# Swapping side chains in a minibinder for a VapC toxin

The target is a VapC family toxin from a type II toxin-antitoxin system of Bacteroidota.

Target sequence: MGTRYLVDTNVIIDYLENKLPENAIAFLDSLEMQLSIISRIELLAWPKIGHQQLNELNGFISVSRVFNLAEDVVLKIIEIRKLYSIKLPDAIIAATALANNLISITRNTADFKRIQNLEVLNPWAIS

Starting minibinder, 72 residues: MRSPLEEIMVQFERLLEALAEEGDEEGVEELLEAFDRLFAGRGDEPAREVGPRQRAVRARMREFIEEARRRR

Folding the sequences together gives this model.
Amino acid sequence: MGTRYLVDTNVIIDYLENKLPENAIAFLDSLEMQLSIISRIELLAWPKIGHQQLNELNGFISVSRVFNLAEDVVLKIIEIRKLYSIKLPDAIIAATALANNLISITRNTADFKRIQNLEVLNPWAIS
Amino acid sequence: MRSPLEEIMVQFERLLEALAEEGDEEGVEELLEAFDRLFAGRGDEPAREVGPRQRAVRARMREFIEEARRRR
Repeated sequence: MGTRYLVDTNVIIDYLENKLPENAIAFLDSLEMQLSIISRIELLAWPKIGHQQLNELNGFISVSRVFNLAEDVVLKIIEIRKLYSIKLPDAIIAATALANNLISITRNTADFKRIQNLEVLNPWAIS
Repeated sequence: MRSPLEEIMVQFERLLEALAEEGDEEGVEELLEAFDRLFAGRGDEPAREVGPRQRAVRARMREFIEEARRRR
């Protein structure tokens, strides 16, 4: 199913900038795109975004599901921050994935793989 | 009635409060930096079309960030 994945901010940026390998792009094209609310904030803060990239970003967000910071997600973020040395935006993404039973698509597999029960997929390692 | 941006801010206010309560000052600072980048990073190309409601939300986010920094 294309609804099992949560895509982190940097992967979304690489996808929109056409920096991913072709097989990773094809894989992401097959998904119903799902992202954390922190990724929406970070994307809106994307410096020096051009008109074309802004149009692509707006189109991308309009067809994506954005996961909110529900109470269970907030509690999970706090738990993760206590147990692991992970920056807050990544902790938000990981907590969102755990609370919603999603697989995290991230290049930061070193930090994410340490989190118990979290499934991780690195788009640069898709063969 | 709340705009989508106002709904986002309410959610992050809850997270900021939880982080402060737990004493996670690094987490508070990281969240504030994300908001700082949001308001600073739209400098060159994008249209600056922001309605009065959206301007009010951005002002409230700035107040929220400054208040959280005083708690440090």

The target site is largely helical. One hydrophobic patch includes I37, I38, I41 and L44, and another includes L69, I77, I78, L88 and I92, with positively charged R81 and K87 nearby.

All structures and outcomes are computed, not measured, with each effect drawn from comparing predicted interfaces. Each candidate applies its swaps to the incumbent, the best design so far, and is judged against it. Residues below belong to the binder unless marked as the target's.

## Candidate 1

What does D24W+D44Y do, when loop residue D24 forms a salt bridge with target R81 and D44 has no steady contact?

Result: The pair is predicted to impair binding severely. No reliable pose emerges. Losing the salt bridge may contribute, but the swaps cannot be separated.

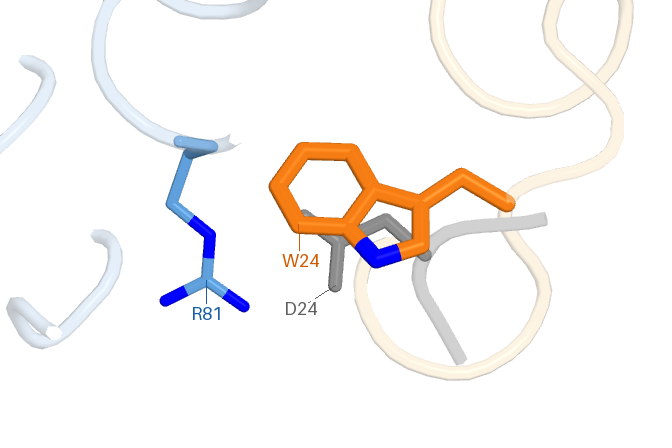
D24W beside target R81, with the old side chain gray, the new one orange and the target blue. Throughout, dashed lines are the polar contacts of just the one model drawn; only those that persist from model to model count as bonds in the text.

## Candidate 2

E22 in helix 1 touches target I78 and pairs with target K82, while A34 in helix 2 grazes target I38 and I41. How does E22A+A34I fare?

Result: It is predicted to improve binding and becomes the incumbent. A22 keeps only target I78, and I34 reaches target P89. Added hydrophobic packing may outweigh the lost salt bridge.

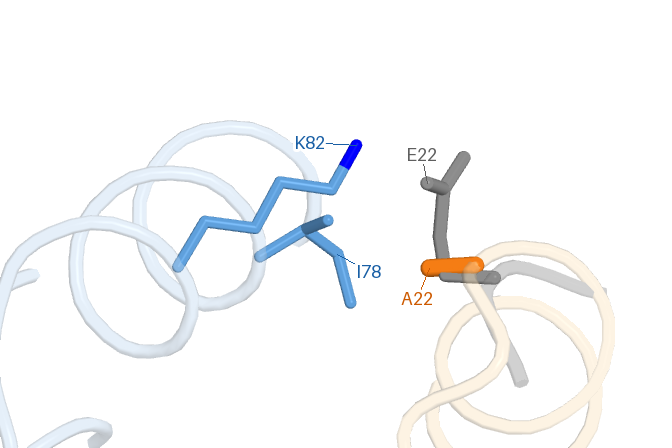
E22A with target I78 and K82.

## Candidate 3

E30 pairs with target R81, touches target K87 and L88, and hydrogen-bonds to the latter's backbone. L38 rests on target L44 and A45, and R48 has no steady partner. What follows from E30Q+L38M+R48A?

Result: The swaps are predicted to be harmless but bring no gain, so the incumbent stays. Q30 loses the salt bridge yet keeps the backbone bond, perhaps the more important interaction. M38 shifts to target I41, and A48 stays free.

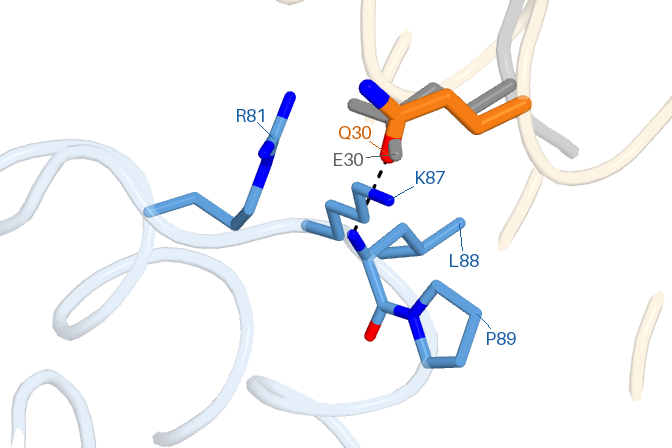
E30Q with target R81, K87, L88 and P89.

## Candidate 4

What about M1H+E17D+L38F, where only L38, lying against target L44 and A45, has steady contacts?

Result: This set is predicted to boost binding and is carried forward whole. F38 spans target I41 and L44, while H1 and D17 remain off the interface. The ring's broader hydrophobic surface is a plausible reason, though it is not tested alone.

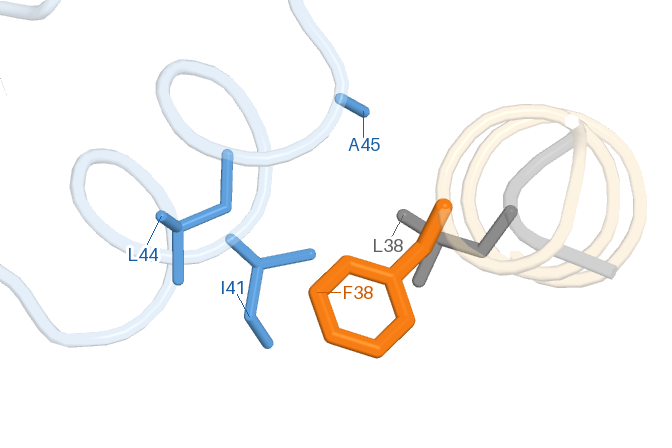
L38F with target I41, L44 and A45.

## Candidate 5

In helix 1, E7 grazes target R40, while Q11 touches target I37 and N68 and hydrogen-bonds to the target L69 backbone. What does E7K+Q11R do?

Result: It is predicted to diminish binding. K7 has no steady contact, and R11 touches target L69 without bonding. R14 also loses its bond to that backbone, which may loosen the helix.

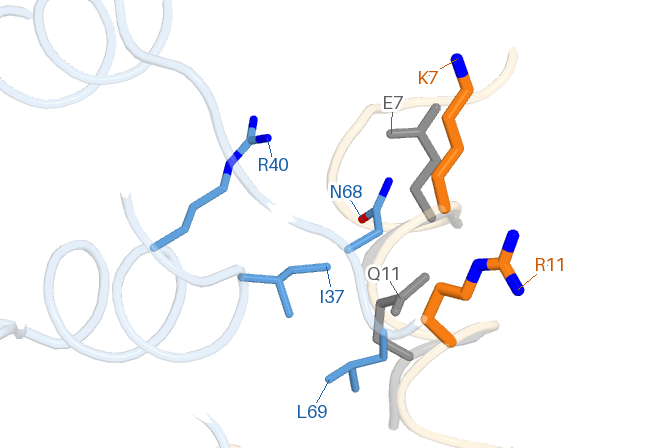
Q11R and E7K with target I37, R40, N68 and L69.

## Candidate 6

How does F12Y+R48V fare, given that F12 lies on target I41 and loop residue R48 now hydrogen-bonds to the target L44 backbone?

Result: The pair is predicted to be very harmful. Y12 still meets target I41, but V48 loses the bond. Since R48A is tolerated in candidate 3, albeit before that bond appears, a hydroxyl in hydrophobic surroundings is also suspect.

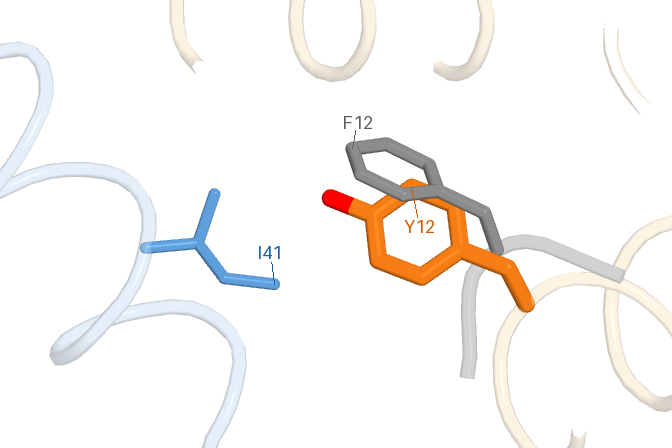
F12Y with target I41.

## Candidate 7

L31 touches target L88. Loop residue R42 lies along target L44, A45 and P47 and bonds to the target L44 backbone. What comes of L31M+R42S?

Result: The change is predicted to impair binding. M31 adds target I38, but S42 keeps only target P47. Both loop bonds to target L44, from R42 and R48, vanish, a likely cost.

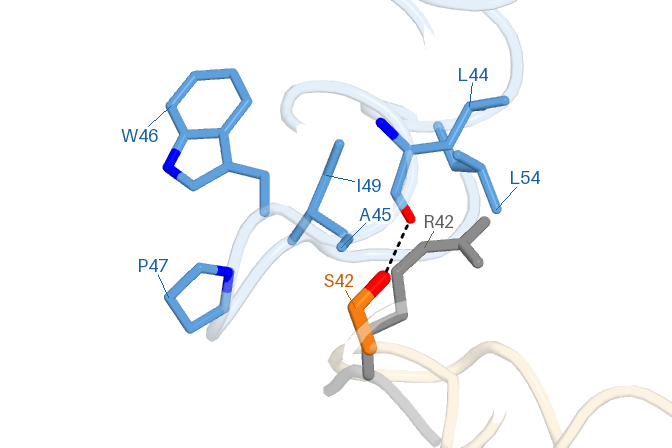
R42S with target L44, A45, W46, P47, I49 and L54.

## Candidate 8

Does E7M+E30D matter, with E7 skimming target R40 and E30 engaging target R81, K87 and L88?

Result: Predicted binding is essentially unchanged, and the incumbent stays. M7 only brushes target N68. The shorter D30 pairs with target K87 instead of R81 and keeps the target L88 backbone bond, which may suffice.

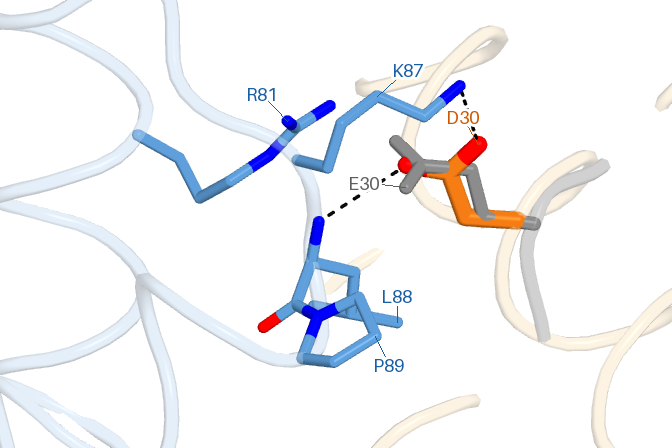
E30D with target R81, K87, L88 and P89.

## Candidate 9

L19 in helix 1 contacts target L88, and E26 in helix 2 hardly reaches target R81. What does L19F+E26L bring?

Result: It is predicted to be harmless, without displacing the incumbent. F19 adds target I77, I78 and R81, while L26 stays marginal. L15 loses target I92 and E30 loses target K87, possibly cancelling the gain.

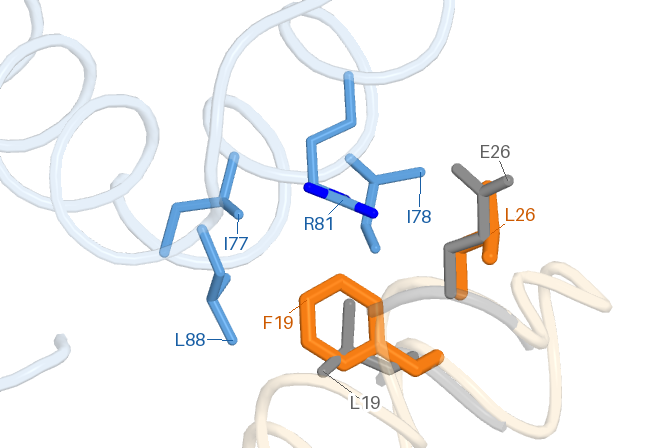
L19F and E26L with target I77, I78, R81 and L88.

## Candidate 10

What happens with E30L+F38M, when E30 bonds to target R81 and the target L88 backbone, and F38 covers target I41 and L44?

Result: These swaps are predicted to diminish binding sharply, and the pose shifts. L30 touches target L88 but can make neither polar bond, and M38 keeps only target I41. Methionine is tolerated there in candidate 3, casting more suspicion on L30.

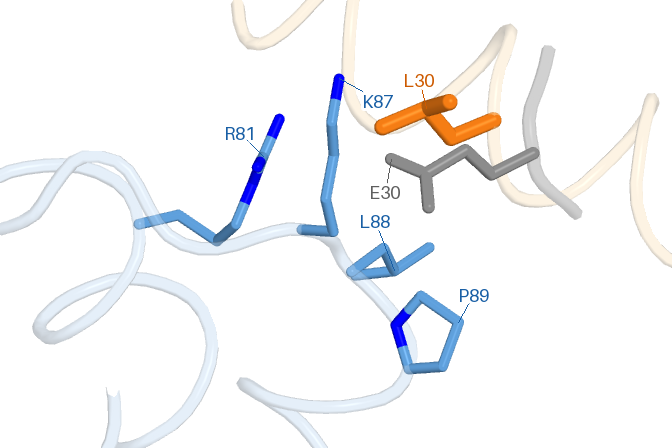
E30L with target R81, K87, L88 and P89.

## Candidate 11

Q11 and E30 hydrogen-bond to the target backbone at L69 and L88, respectively, and E30 also pairs with target R81. How does Q11N+E30Q compare?

Result: Predicted binding holds level, so the incumbent remains. Both amides preserve the backbone bonds, again suggesting that position 30 needs a hydrogen-bond acceptor more than a charge.

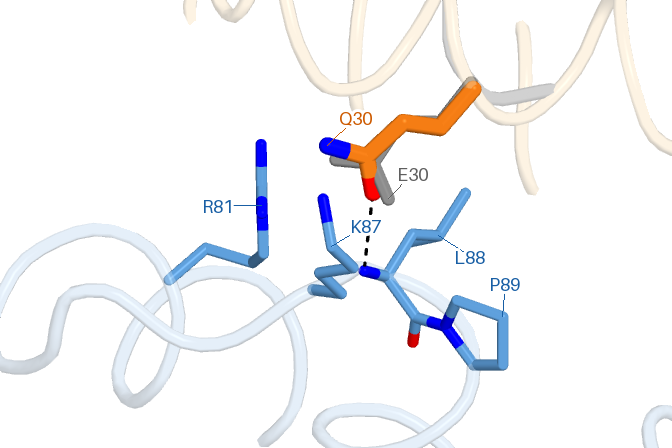
E30Q with target R81, K87, L88 and P89.

## Candidate 12

L15 sits against target L69 and I92, L31 meets target L88, and loop residue G41 has no steady contact. What does L15K+L31V+G41E do?

Result: The trio is predicted to be highly harmful, leaving no dependable pose. Burying lysine's charge among hydrophobic residues is a likely cause, though the other swaps may contribute.

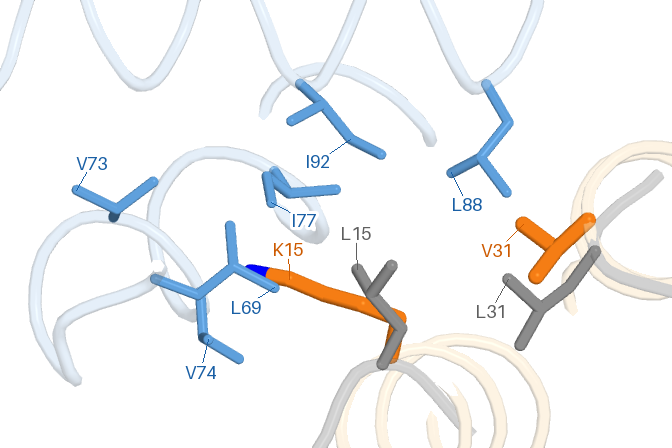
L15K and L31V, laid onto the incumbent's pose, with target L69, V73, V74, I77, L88 and I92.

## Candidate 13

What about P4R+L19Y+R42L, where P4 brushes target R40, L19 touches target L88, and R42 holds target L44, A45 and P47?

Result: This combination is predicted to impair binding greatly. Y19 adds target I77 and R81, but R4 brings a like charge near target R40, and L42 has no steady contact. Repulsion and a detached loop could both matter.

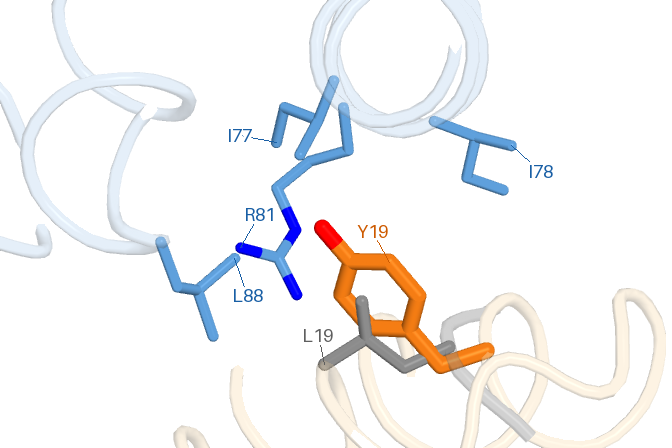
L19Y with target I77, I78, R81 and L88.

## Candidate 14

L15 contacts target L69 and I92, E26 skims target R81, and loop residue E45 touches target L54. How does L15F+E26Y+E45D fare?

Result: It is predicted to diminish binding substantially. F15 adds target V74, I77 and L88, Y26 stays marginal, and D45 loses contact. The pose shifts, and R14 and A18 lose their contacts, suggesting the ring is too bulky here.

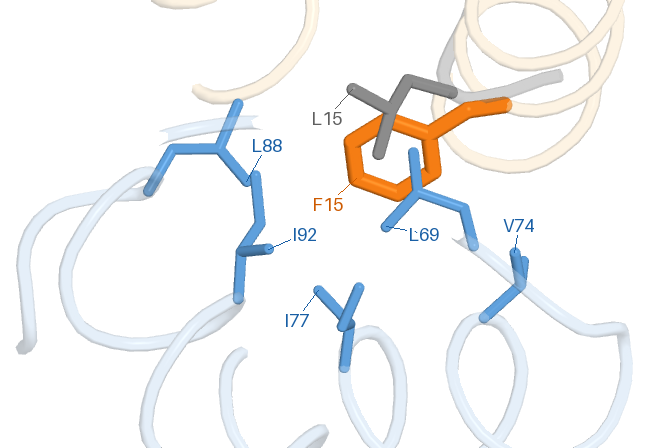
L15F with target L69, V74, I77, L88 and I92.

## Candidate 15

What follows from Q11R+F39L+V50I, when Q11 bonds to the target L69 backbone and the other two lack steady contacts?

Result: The set is predicted to be harmful. R11 touches target N68 and L69, and R14 gains a salt bridge with target E71. Both lose their backbone bonds, as in candidate 5, which implicates the shared Q11R.

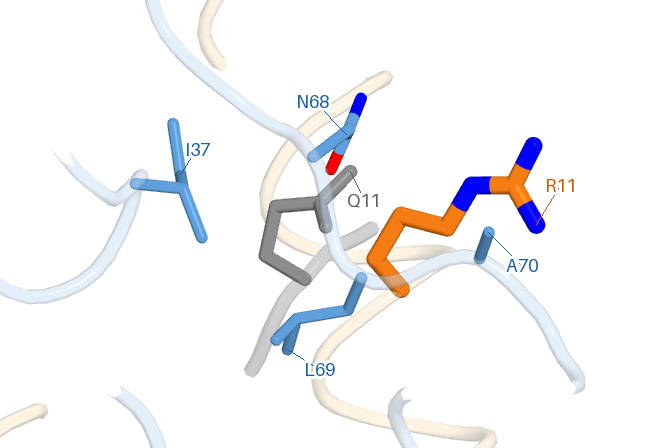
Q11R with target I37, N68, L69 and A70.

## Candidate 16

A22 touches target I78, and I34 now lies against target I38 and P89. What does A22D+I34Y change?

Result: The pair is predicted to impair binding, even though D22 pairs with target K82 and Y34 hydrogen-bonds to target E42. The pose shifts, parting F12 from target I41 and A18 from target I78. Accommodating tyrosine may cost more than the new bonds return.

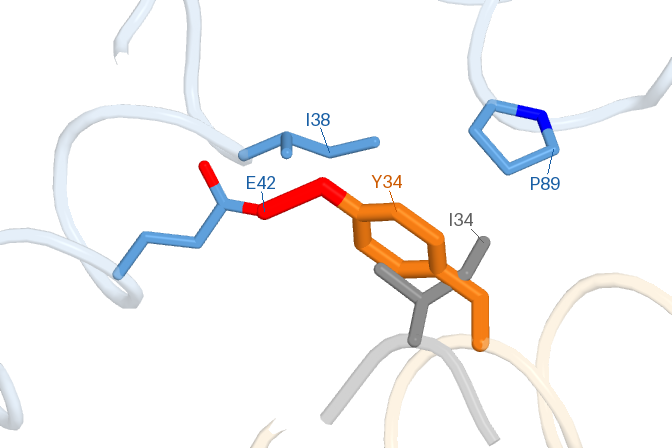
I34Y with target I38, E42 and P89, the old binder laid onto the new pose.

## Candidate 17

How does L15Q+E26L compare, with L15 against target L69 and I92, and E26 grazing target R81?

Result: It is predicted to diminish binding. Q15 trades target I92 for I77, while L26 stays peripheral. E26L is tolerated in candidate 9, so a polar amide in the hydrophobic patch is the likelier cause.

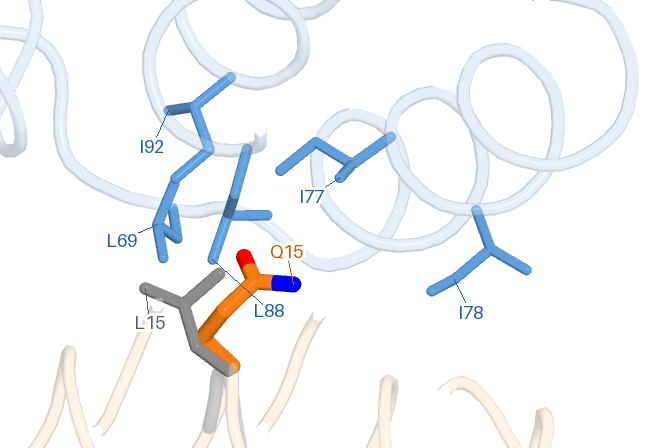
L15Q with target L69, I77, I78, L88 and I92.

## Candidate 18

F38 covers target I41 and L44, E45 touches target L54, and R48 bonds to the target L44 backbone. What comes of F38L+E45L+R48H?

Result: Together they are predicted to be harmful. L38 trades target I41 for A45, and neither L45 nor H48 holds a steady contact. Weaker loop anchoring may be responsible.

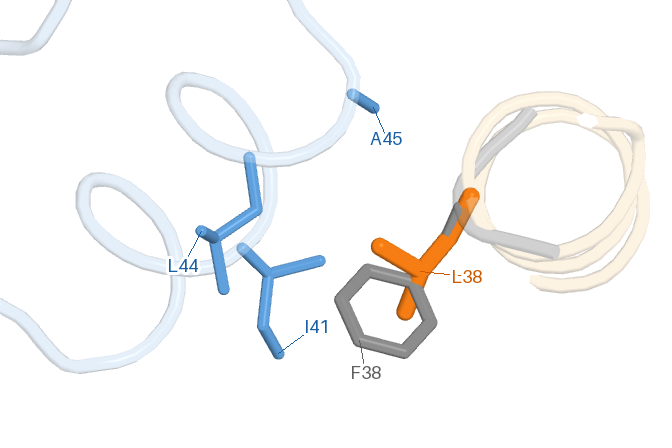
F38L with target I41, L44 and A45.

## Candidate 19

What does D24E+F38L+E45L do, given that D24 pairs with target R81, F38 covers target I41 and L44, and E45 meets target L54?

Result: It is predicted to be harmless, and the incumbent stands. E24 keeps the salt bridge, L38 touches target L44, and L45 spreads over target I49, G50, H51 and L54. The contrast with candidate 18 suggests that retaining R48 helps, although D24E could also compensate.

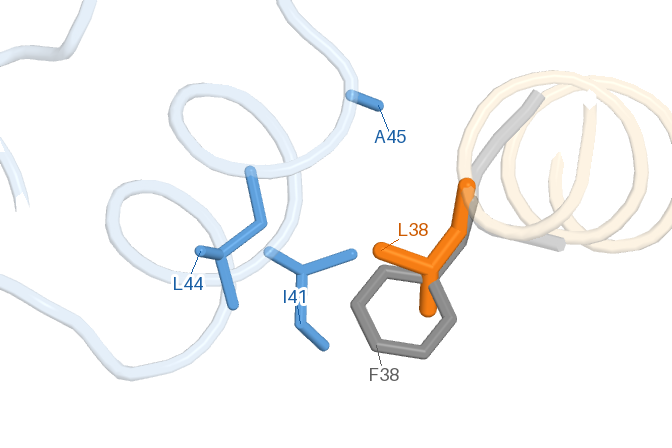
F38L beside target I41, L44 and A45.

## The resulting design

Candidate 4 is the overall best. It carries M1H+E17D+E22A+A34I+L38F, which together are predicted to improve binding greatly over the start.

Final sequence: HRSPLEEIMVQFERLLDALAEAGDEEGVEELLEIFDRFFAGRGDEPAREVGPRQRAVRARMREFIEEARRRR

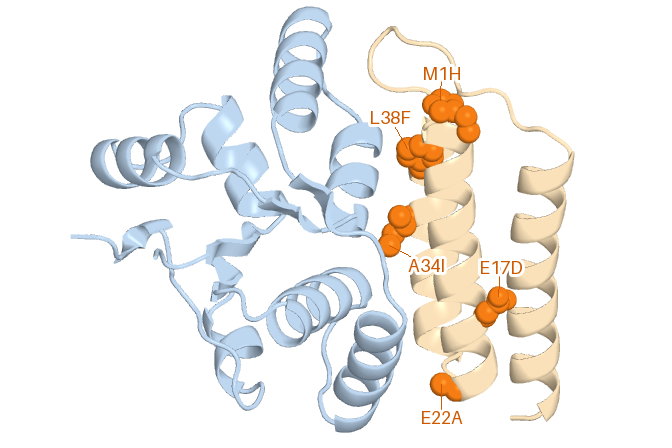
The final complex, with the target pale blue, the binder pale orange and side chains that differ from the start as orange spheres.

## What does this target want from a binder?

The predictions favor a hydrophobic face built from two helices. I8, F12 and F38 cover target I41, L15 meets target L69 and I92, L19 and L31 flank target L88, and I34 reaches target I38 and P89. Small A18 and A22 sit against target I78. Leucine appears to suit position 15, while positions 19 and 38 accept leucine or phenylalanine in some combinations.

Around that face, the predictions favor hydrogen bonds to the target backbone: an amide at 11 and arginine at 14 for target L69, an acid or amide at 30 for target L88, and arginines at 42 and 48 for target L44. An acid at 24 complements target R81.

Because the swaps come in groups, what to avoid is inferred. The predictions disfavor charge, polarity or a ring at 15, arginine at 4 or 11, tyrosine at 12 or 34, and hydrophobic replacements at 24, 30 or 42. Extra contacts seem to offer little when they displace existing packing or backbone bonds.